A minibinder for a Seohaeicola sulfotransferase-domain protein

The binder covered a surface of helices and loops on its target, a sulfotransferase family 2 domain-containing protein from Seohaeicola. Leucine, methionine and alanine side chains there offered nonpolar patches, interspersed with arginines and histidines. All structures and changes in binding were predicted by computer, and none was measured at the bench.

Target sequence: MIISRSHNFVFIHIAKNGGTSVEFVLKQYGIKGLNRTHLNEAISMLPYQRAPENMVHPPHMNACWIRDRIGHDIFDNMFTFAIVRNPFDQMVSRYEYVRQNKRHHSHRAAARLNFSDFLTIQRWRNWNFTKTQHSKVADKQGNIVVKKIYRFECFSEILPDVTSILGLPQPDIMPHSNASERKPYQEYYDKSSRHFVEKHFRKDLEFFEYSFD

Starting binder, 68 residues: MSLKEKVKRVKEKYEDVILFGEDNGEDEEIIEEMFKLARELRKKKNFDLLEELIVFMVENYFDGNGEY

At the start, binder helix 1 lay against target L34, W65, R69 and I70, and helix 2 against target H38, A42 and M45. Helix 3 covered the most ground, including target L39, L46, R50 and M55. Each mutant was made from the incumbent, the best binder up to that point.

The first mutant carried V55S and Y61F in helix 3. V55 had rested on target M55, and Y61 on target L34, N35, R36 and L39. Predicted affinity increased over the starting design, and both mutations were kept. S55 had no steady partner, while F61 shifted to target M61. Losing the hydroxyl may have let the ring settle in a less polar spot, though neither mutation was tested alone.

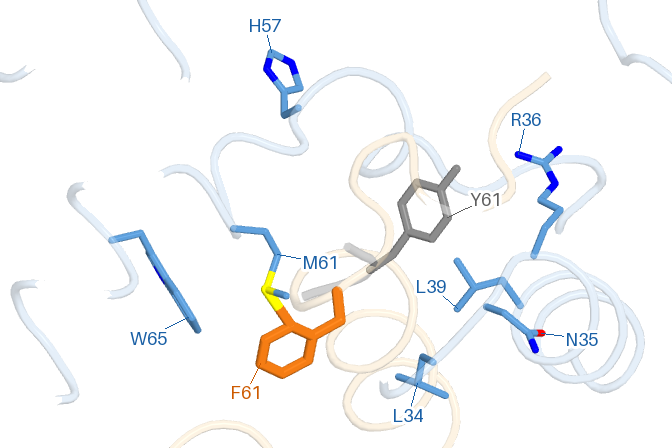
Y61F near target L34, R36, L39 and M61, with the old side chain gray, the new one orange and target residues blue. Here and below, any dashes link polar atoms that lie close in one sampled model; the text counts only contacts that most of the models share.

F35S and Y68L replaced two aromatic residues. F35 in helix 2 had spanned target H38, E41, A42 and M45, and Y68 at the chain's end had touched target H104. The pair appeared highly detrimental to predicted binding and was dropped. The binder could no longer be placed reliably. Serine cannot fill the space of a phenyl ring, which made F35S the likelier culprit, although it was not isolated.

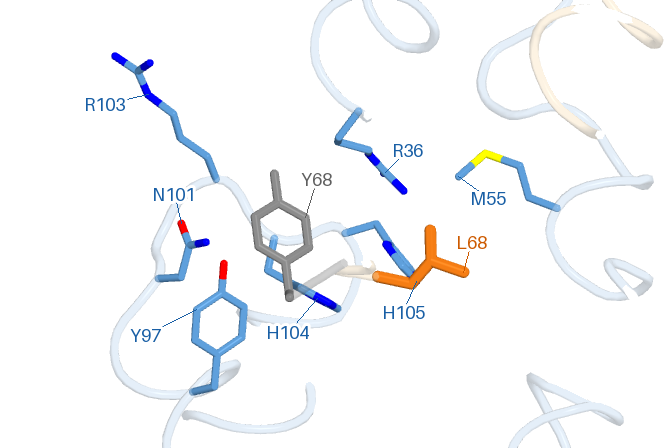
Y68L, laid onto the earlier design's pose, near target Y97, H104 and H105.

Next came I54L and E59H in helix 3, where I54 had sat on target A42 and L46, and E59 had grazed target H60. Relative to the incumbent, modelled affinity was lowered, so neither stayed. L54 added target M45, and H59 lay along target V56 through H60, hydrogen bonding to the backbone. However, binder R39, L50 and M57 lost their hold on target M45, L46 and A42, respectively, which may have outweighed the gains.

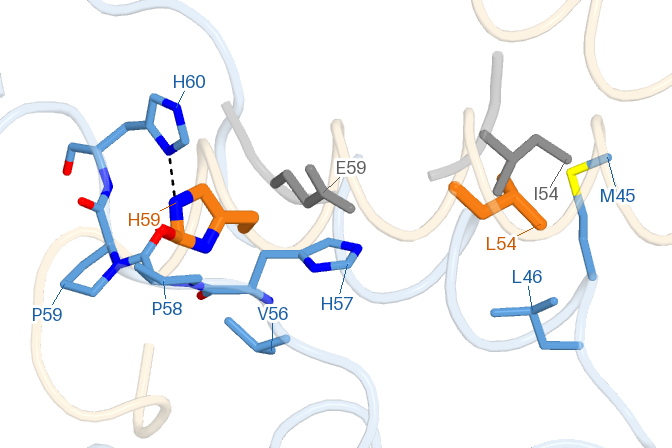
E59H and I54L with target M45, L46 and V56 through H60.

V58R and D63N also fell in helix 3. V58 had nestled among target L39, I43 and M55, and D63 had formed a salt bridge with target K136. In terms of computed binding, this was a step backward, and the incumbent remained. R58 hydrogen bonded to the backbone of target N54, M55 and H57, while N63 made only glancing contact. Putting a charge in a nonpolar site probably cost more than those bonds returned.

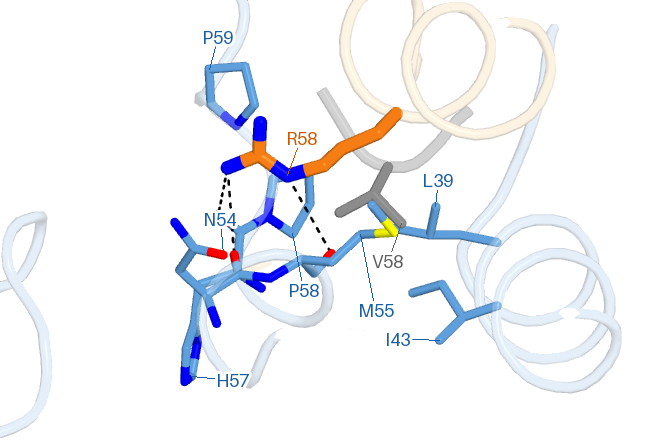
V58R among target L39, I43, N54, M55 and H57.

Another mutant combined F20R, R39A and Y68F. F20 in helix 1 had leaned on target I70, R39 in helix 2 on target M45, and Y68 on target H104. This binder was predicted to be a far weaker hit than the incumbent and was discarded. No dependable bound arrangement emerged. Disturbing the packing of two helices at once may have been too much, but the effects could not be separated.

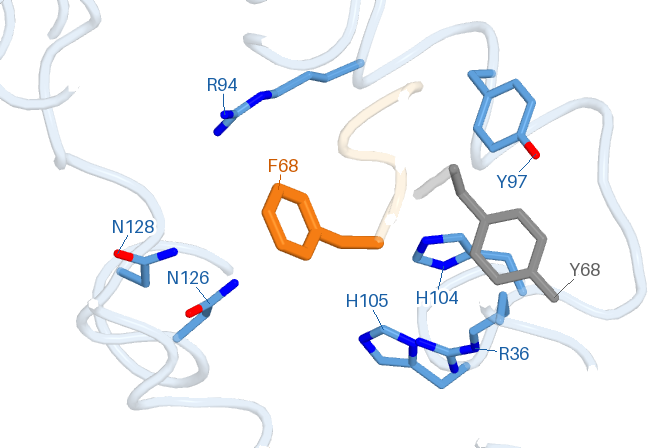
Y68F, superposed on the earlier design's pose, near target R94, Y97 and H104.

L50Q and D63Q put two glutamines in helix 3, where L50 had met target L46 and D63 had paired with target K136. The prediction flagged a possible affinity loss, and both were set aside. Q50 hydrogen bonded to the backbone of target M45, and Q63 only brushed target H13. That bond was perhaps poor compensation for a leucine pairing and a salt bridge.

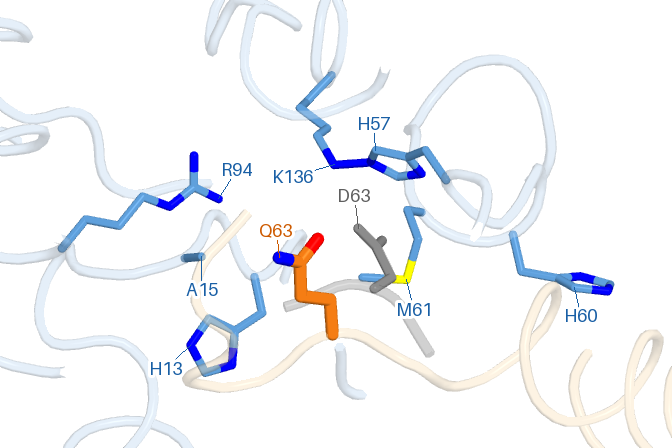
D63Q with target H13, H60, M61 and K136.

I54V and F62V shortened two helix 3 side chains. I54 had covered target A42 and L46, whereas F62 had no consistent partner in the incumbent. Expected affinity decreased, and the mutant was not kept. V54 retained both partners, and V62 made backbone hydrogen bonds with target M1 and L34. The contacts did not explain the loss, though this result and the I54L mutant were both compatible with a preference for isoleucine's shape.

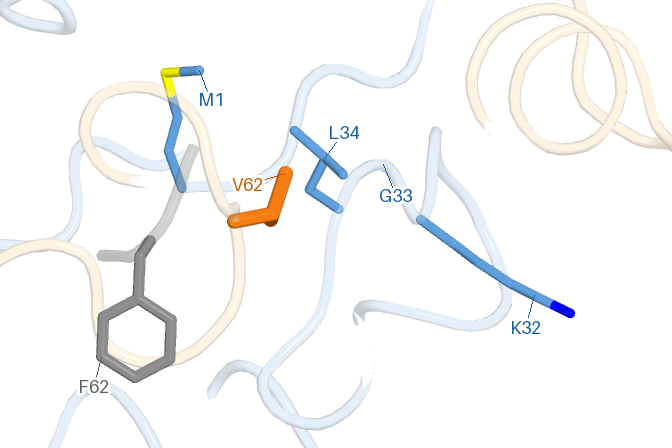
F62V near target M1, G33 and L34, with the old binder laid onto the new pose.

I31Y in helix 2 came with E59D and D63L in helix 3. Binder I31 had fitted against target G33, L34 and H38, E59 had skimmed target H60, and D63 had bridged to target K136. The set appeared severely detrimental to modelled binding and was abandoned. Its position on the target was too uncertain to read contacts. Tyrosine may have been too bulky at position 31, although either other mutation could have contributed.

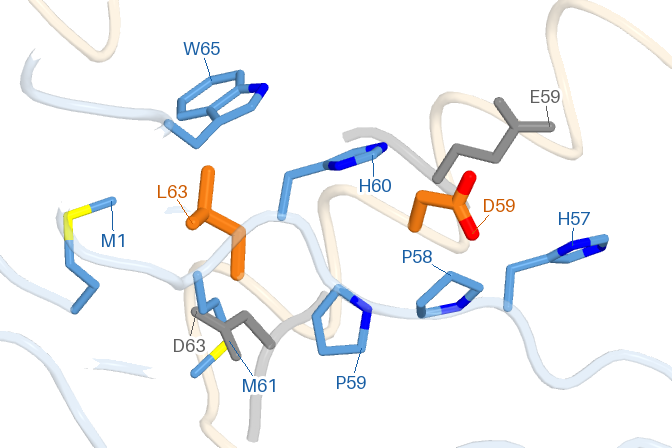
D63L and E59D near target H57 through M61 and W65.

Then came F47Y, N60M and D63N along helix 3. F47 had lain on target P47, N60 had grazed target M61 and W65, and D63 had paired with target K136. Relative to the incumbent, predicted affinity was raised, and all three were carried forward. Y47 stayed on target P47, M60 made only light contacts, and N63 settled against target M61. Binder E51 gained a hydrogen bond to target Y48, G64 a backbone bond to target M1, and F61 contact with target L34. The helix seemed to seat better overall, even without the salt bridge.

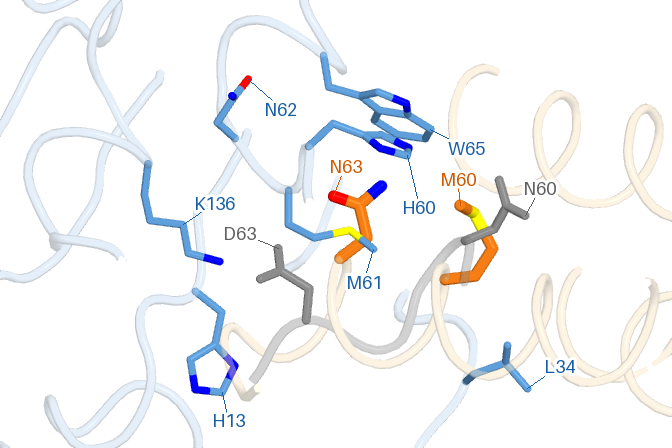
D63N and N60M with target L34, M61, W65 and K136.

F20L and F62Y changed phenylalanines in helices 1 and 3. F20 had touched target I70, and F62 by now rested on target P52 and V56. For computed binding, this was a step back from the incumbent, which stood. Y62 kept the same partners, but L20 left target I70 and scarcely reached target R5. Binder D27 also lost its bond to the backbone of target G33. A looser helix 1 was a plausible cause.

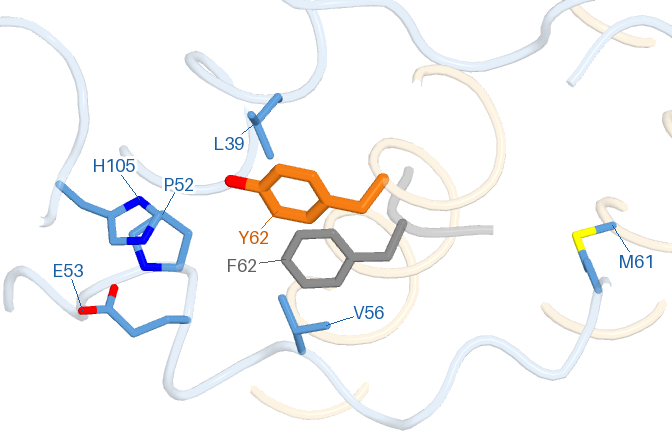
F62Y beside target P52, V56 and H105.

D23G and E51D altered two acidic residues. D23, in the loop after helix 1, had contacted target Y29 and G30. E51 in helix 3 had a hydrogen bond to target Y48 and a salt bridge to target R50. This binder was a stronger predicted hit and became the incumbent. D51 preserved both interactions, while G23 hardly met the target. Aspartate may have held the same partners with less flexibility to lose, or glycine may have eased the turn.

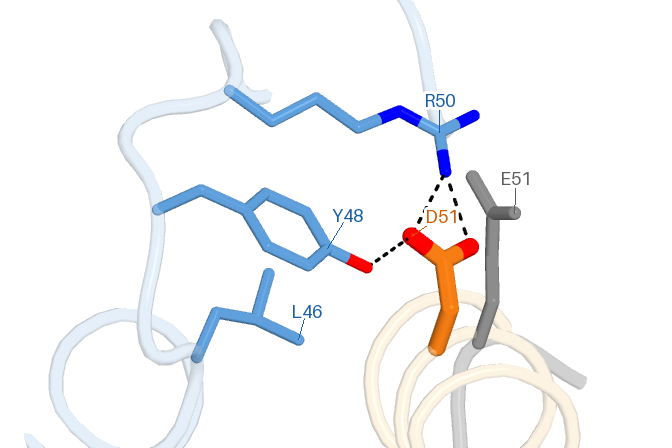
E51D with target L46, Y48 and R50.

F61I was paired with E67Q in the tail. F61 had lain across target L34, N35, R36 and L39, and E67 had formed a salt bridge with target R36. Modelling flagged a possible loss of affinity, and neither was retained. I61 kept the ring's partners and added target H38, but Q67 made only faint contacts. Removing a negative charge near target arginines could explain the result, as could a poorer fit without the ring.

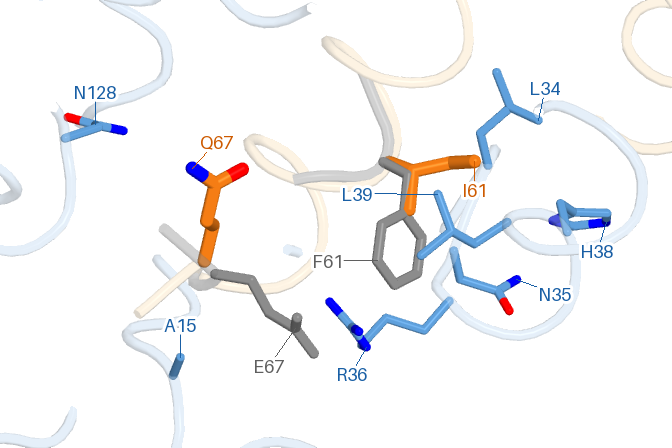
F61I and E67Q with target A15, L34, R36, L39 and N128.

F61Y and F62L changed neighbours in helix 3. F61 had occupied the patch around target L34 and L39, and F62 had touched target P52, V56 and H105. Predicted affinity was roughly maintained, so the incumbent stayed. Y61 kept the same partners, and L62 lost only target H105. The hydroxyl and the smaller hydrophobic side chain both seemed tolerable, unless their effects cancelled.

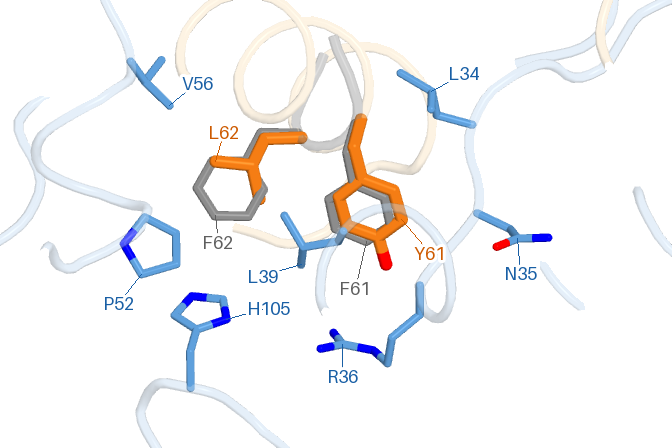
F61Y and F62L with target L34, L39, P52, V56 and H105.

F62L was then combined with Y68L. F62 had the same partners as before, while Y68 had lain against target R94, N128, K131 and K136, its backbone bonded to target N126. The pair appeared beneficial to computed binding and was adopted. L62 met target V56 and N128. L68 moved onto target P52 and E53, with backbone hydrogen bonds to target R36 and H104. Binder E67 switched its salt bridge to target R94, and S55 bonded to target R50. The rearranged tail may have supplied the gain, but Y68L was not isolated.

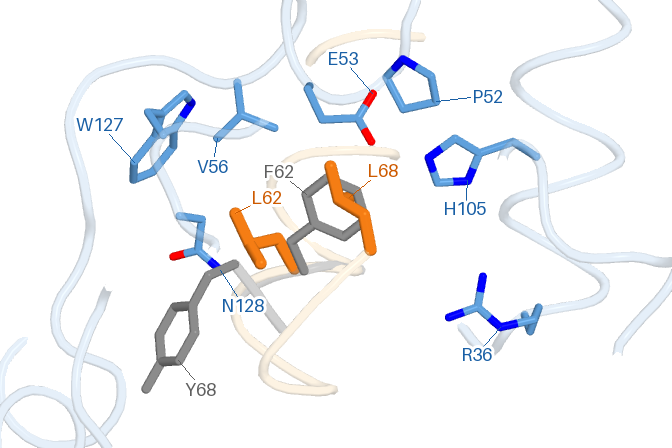
Y68L and F62L near target R36, P52, E53, V56 and N128, with the old binder laid onto the new pose.

L19E and F20Y made helix 1 more polar. L19 had pressed against target W65, R69 and I70, and F20 against target I70. Expected affinity was neither clearly raised nor lowered, and the incumbent was retained. E19 formed a salt bridge with target R69 and a backbone hydrogen bond to target R5, which Y20 just brushed. New polar interactions may have offset the lost nonpolar packing.

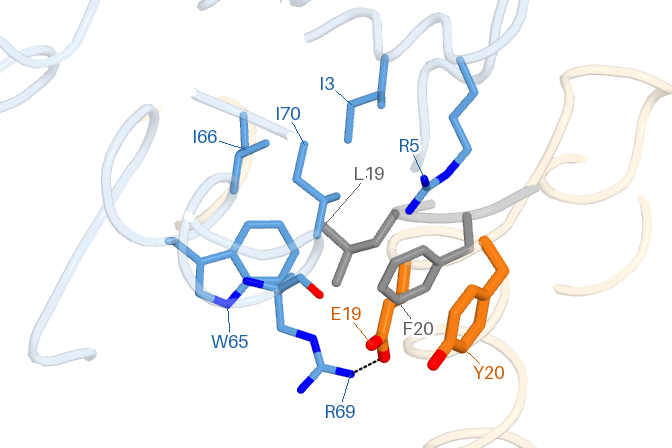
L19E and F20Y with target R5, W65, R69 and I70.

The best design overall carried D23G, F47Y, E51D, V55S, N60M, Y61F, F62L, D63N and Y68L. It was predicted to bind far better than the start, through a confidently modelled interface.

Final binder: MSLKEKVKRVKEKYEDVILFGEGNGEDEEIIEEMFKLARELRKKKNYDLLDELISFMVEMFLNGNGEL

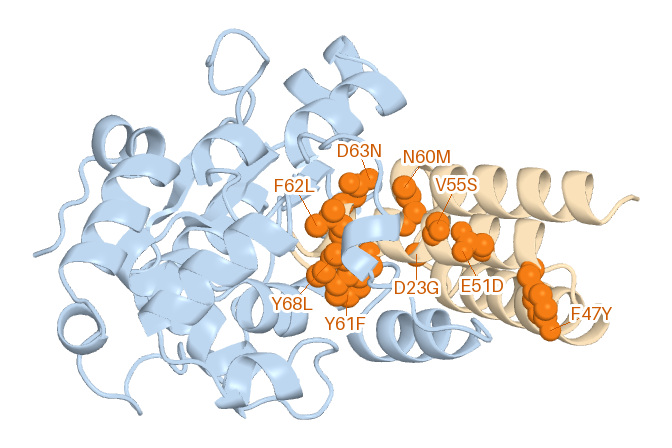
The final complex, with the target pale blue, the binder pale orange and side chains that differ from the start as orange spheres.

The predictions favored a nonpolar centre, with binder I31, F35, L50, I54, M57 and V58 covering target L34, H38, L39, A42, L46 and M55. Beside it they favored an aromatic ring at binder position 61 and accepted leucine at 62 and 68. Acidic side chains suited the target's arginines: binder E15 faced target R69, D51 faced target R50, and E67 faced target R36 or R94. Binder position 63 did not need its charge, and helix 1 accepted either nonpolar packing or a salt bridge at position 19.

Because mutations always came in groups, the warnings about single positions remained inferences. The predictions argued against small or polar replacements at binder positions 35 and 50, extra bulk at 31, a reshaped isoleucine at 54, a charge at 58 and loss of the acid at 67. They also disfavored mutants that gained hydrogen bonds at the expense of the central nonpolar packing.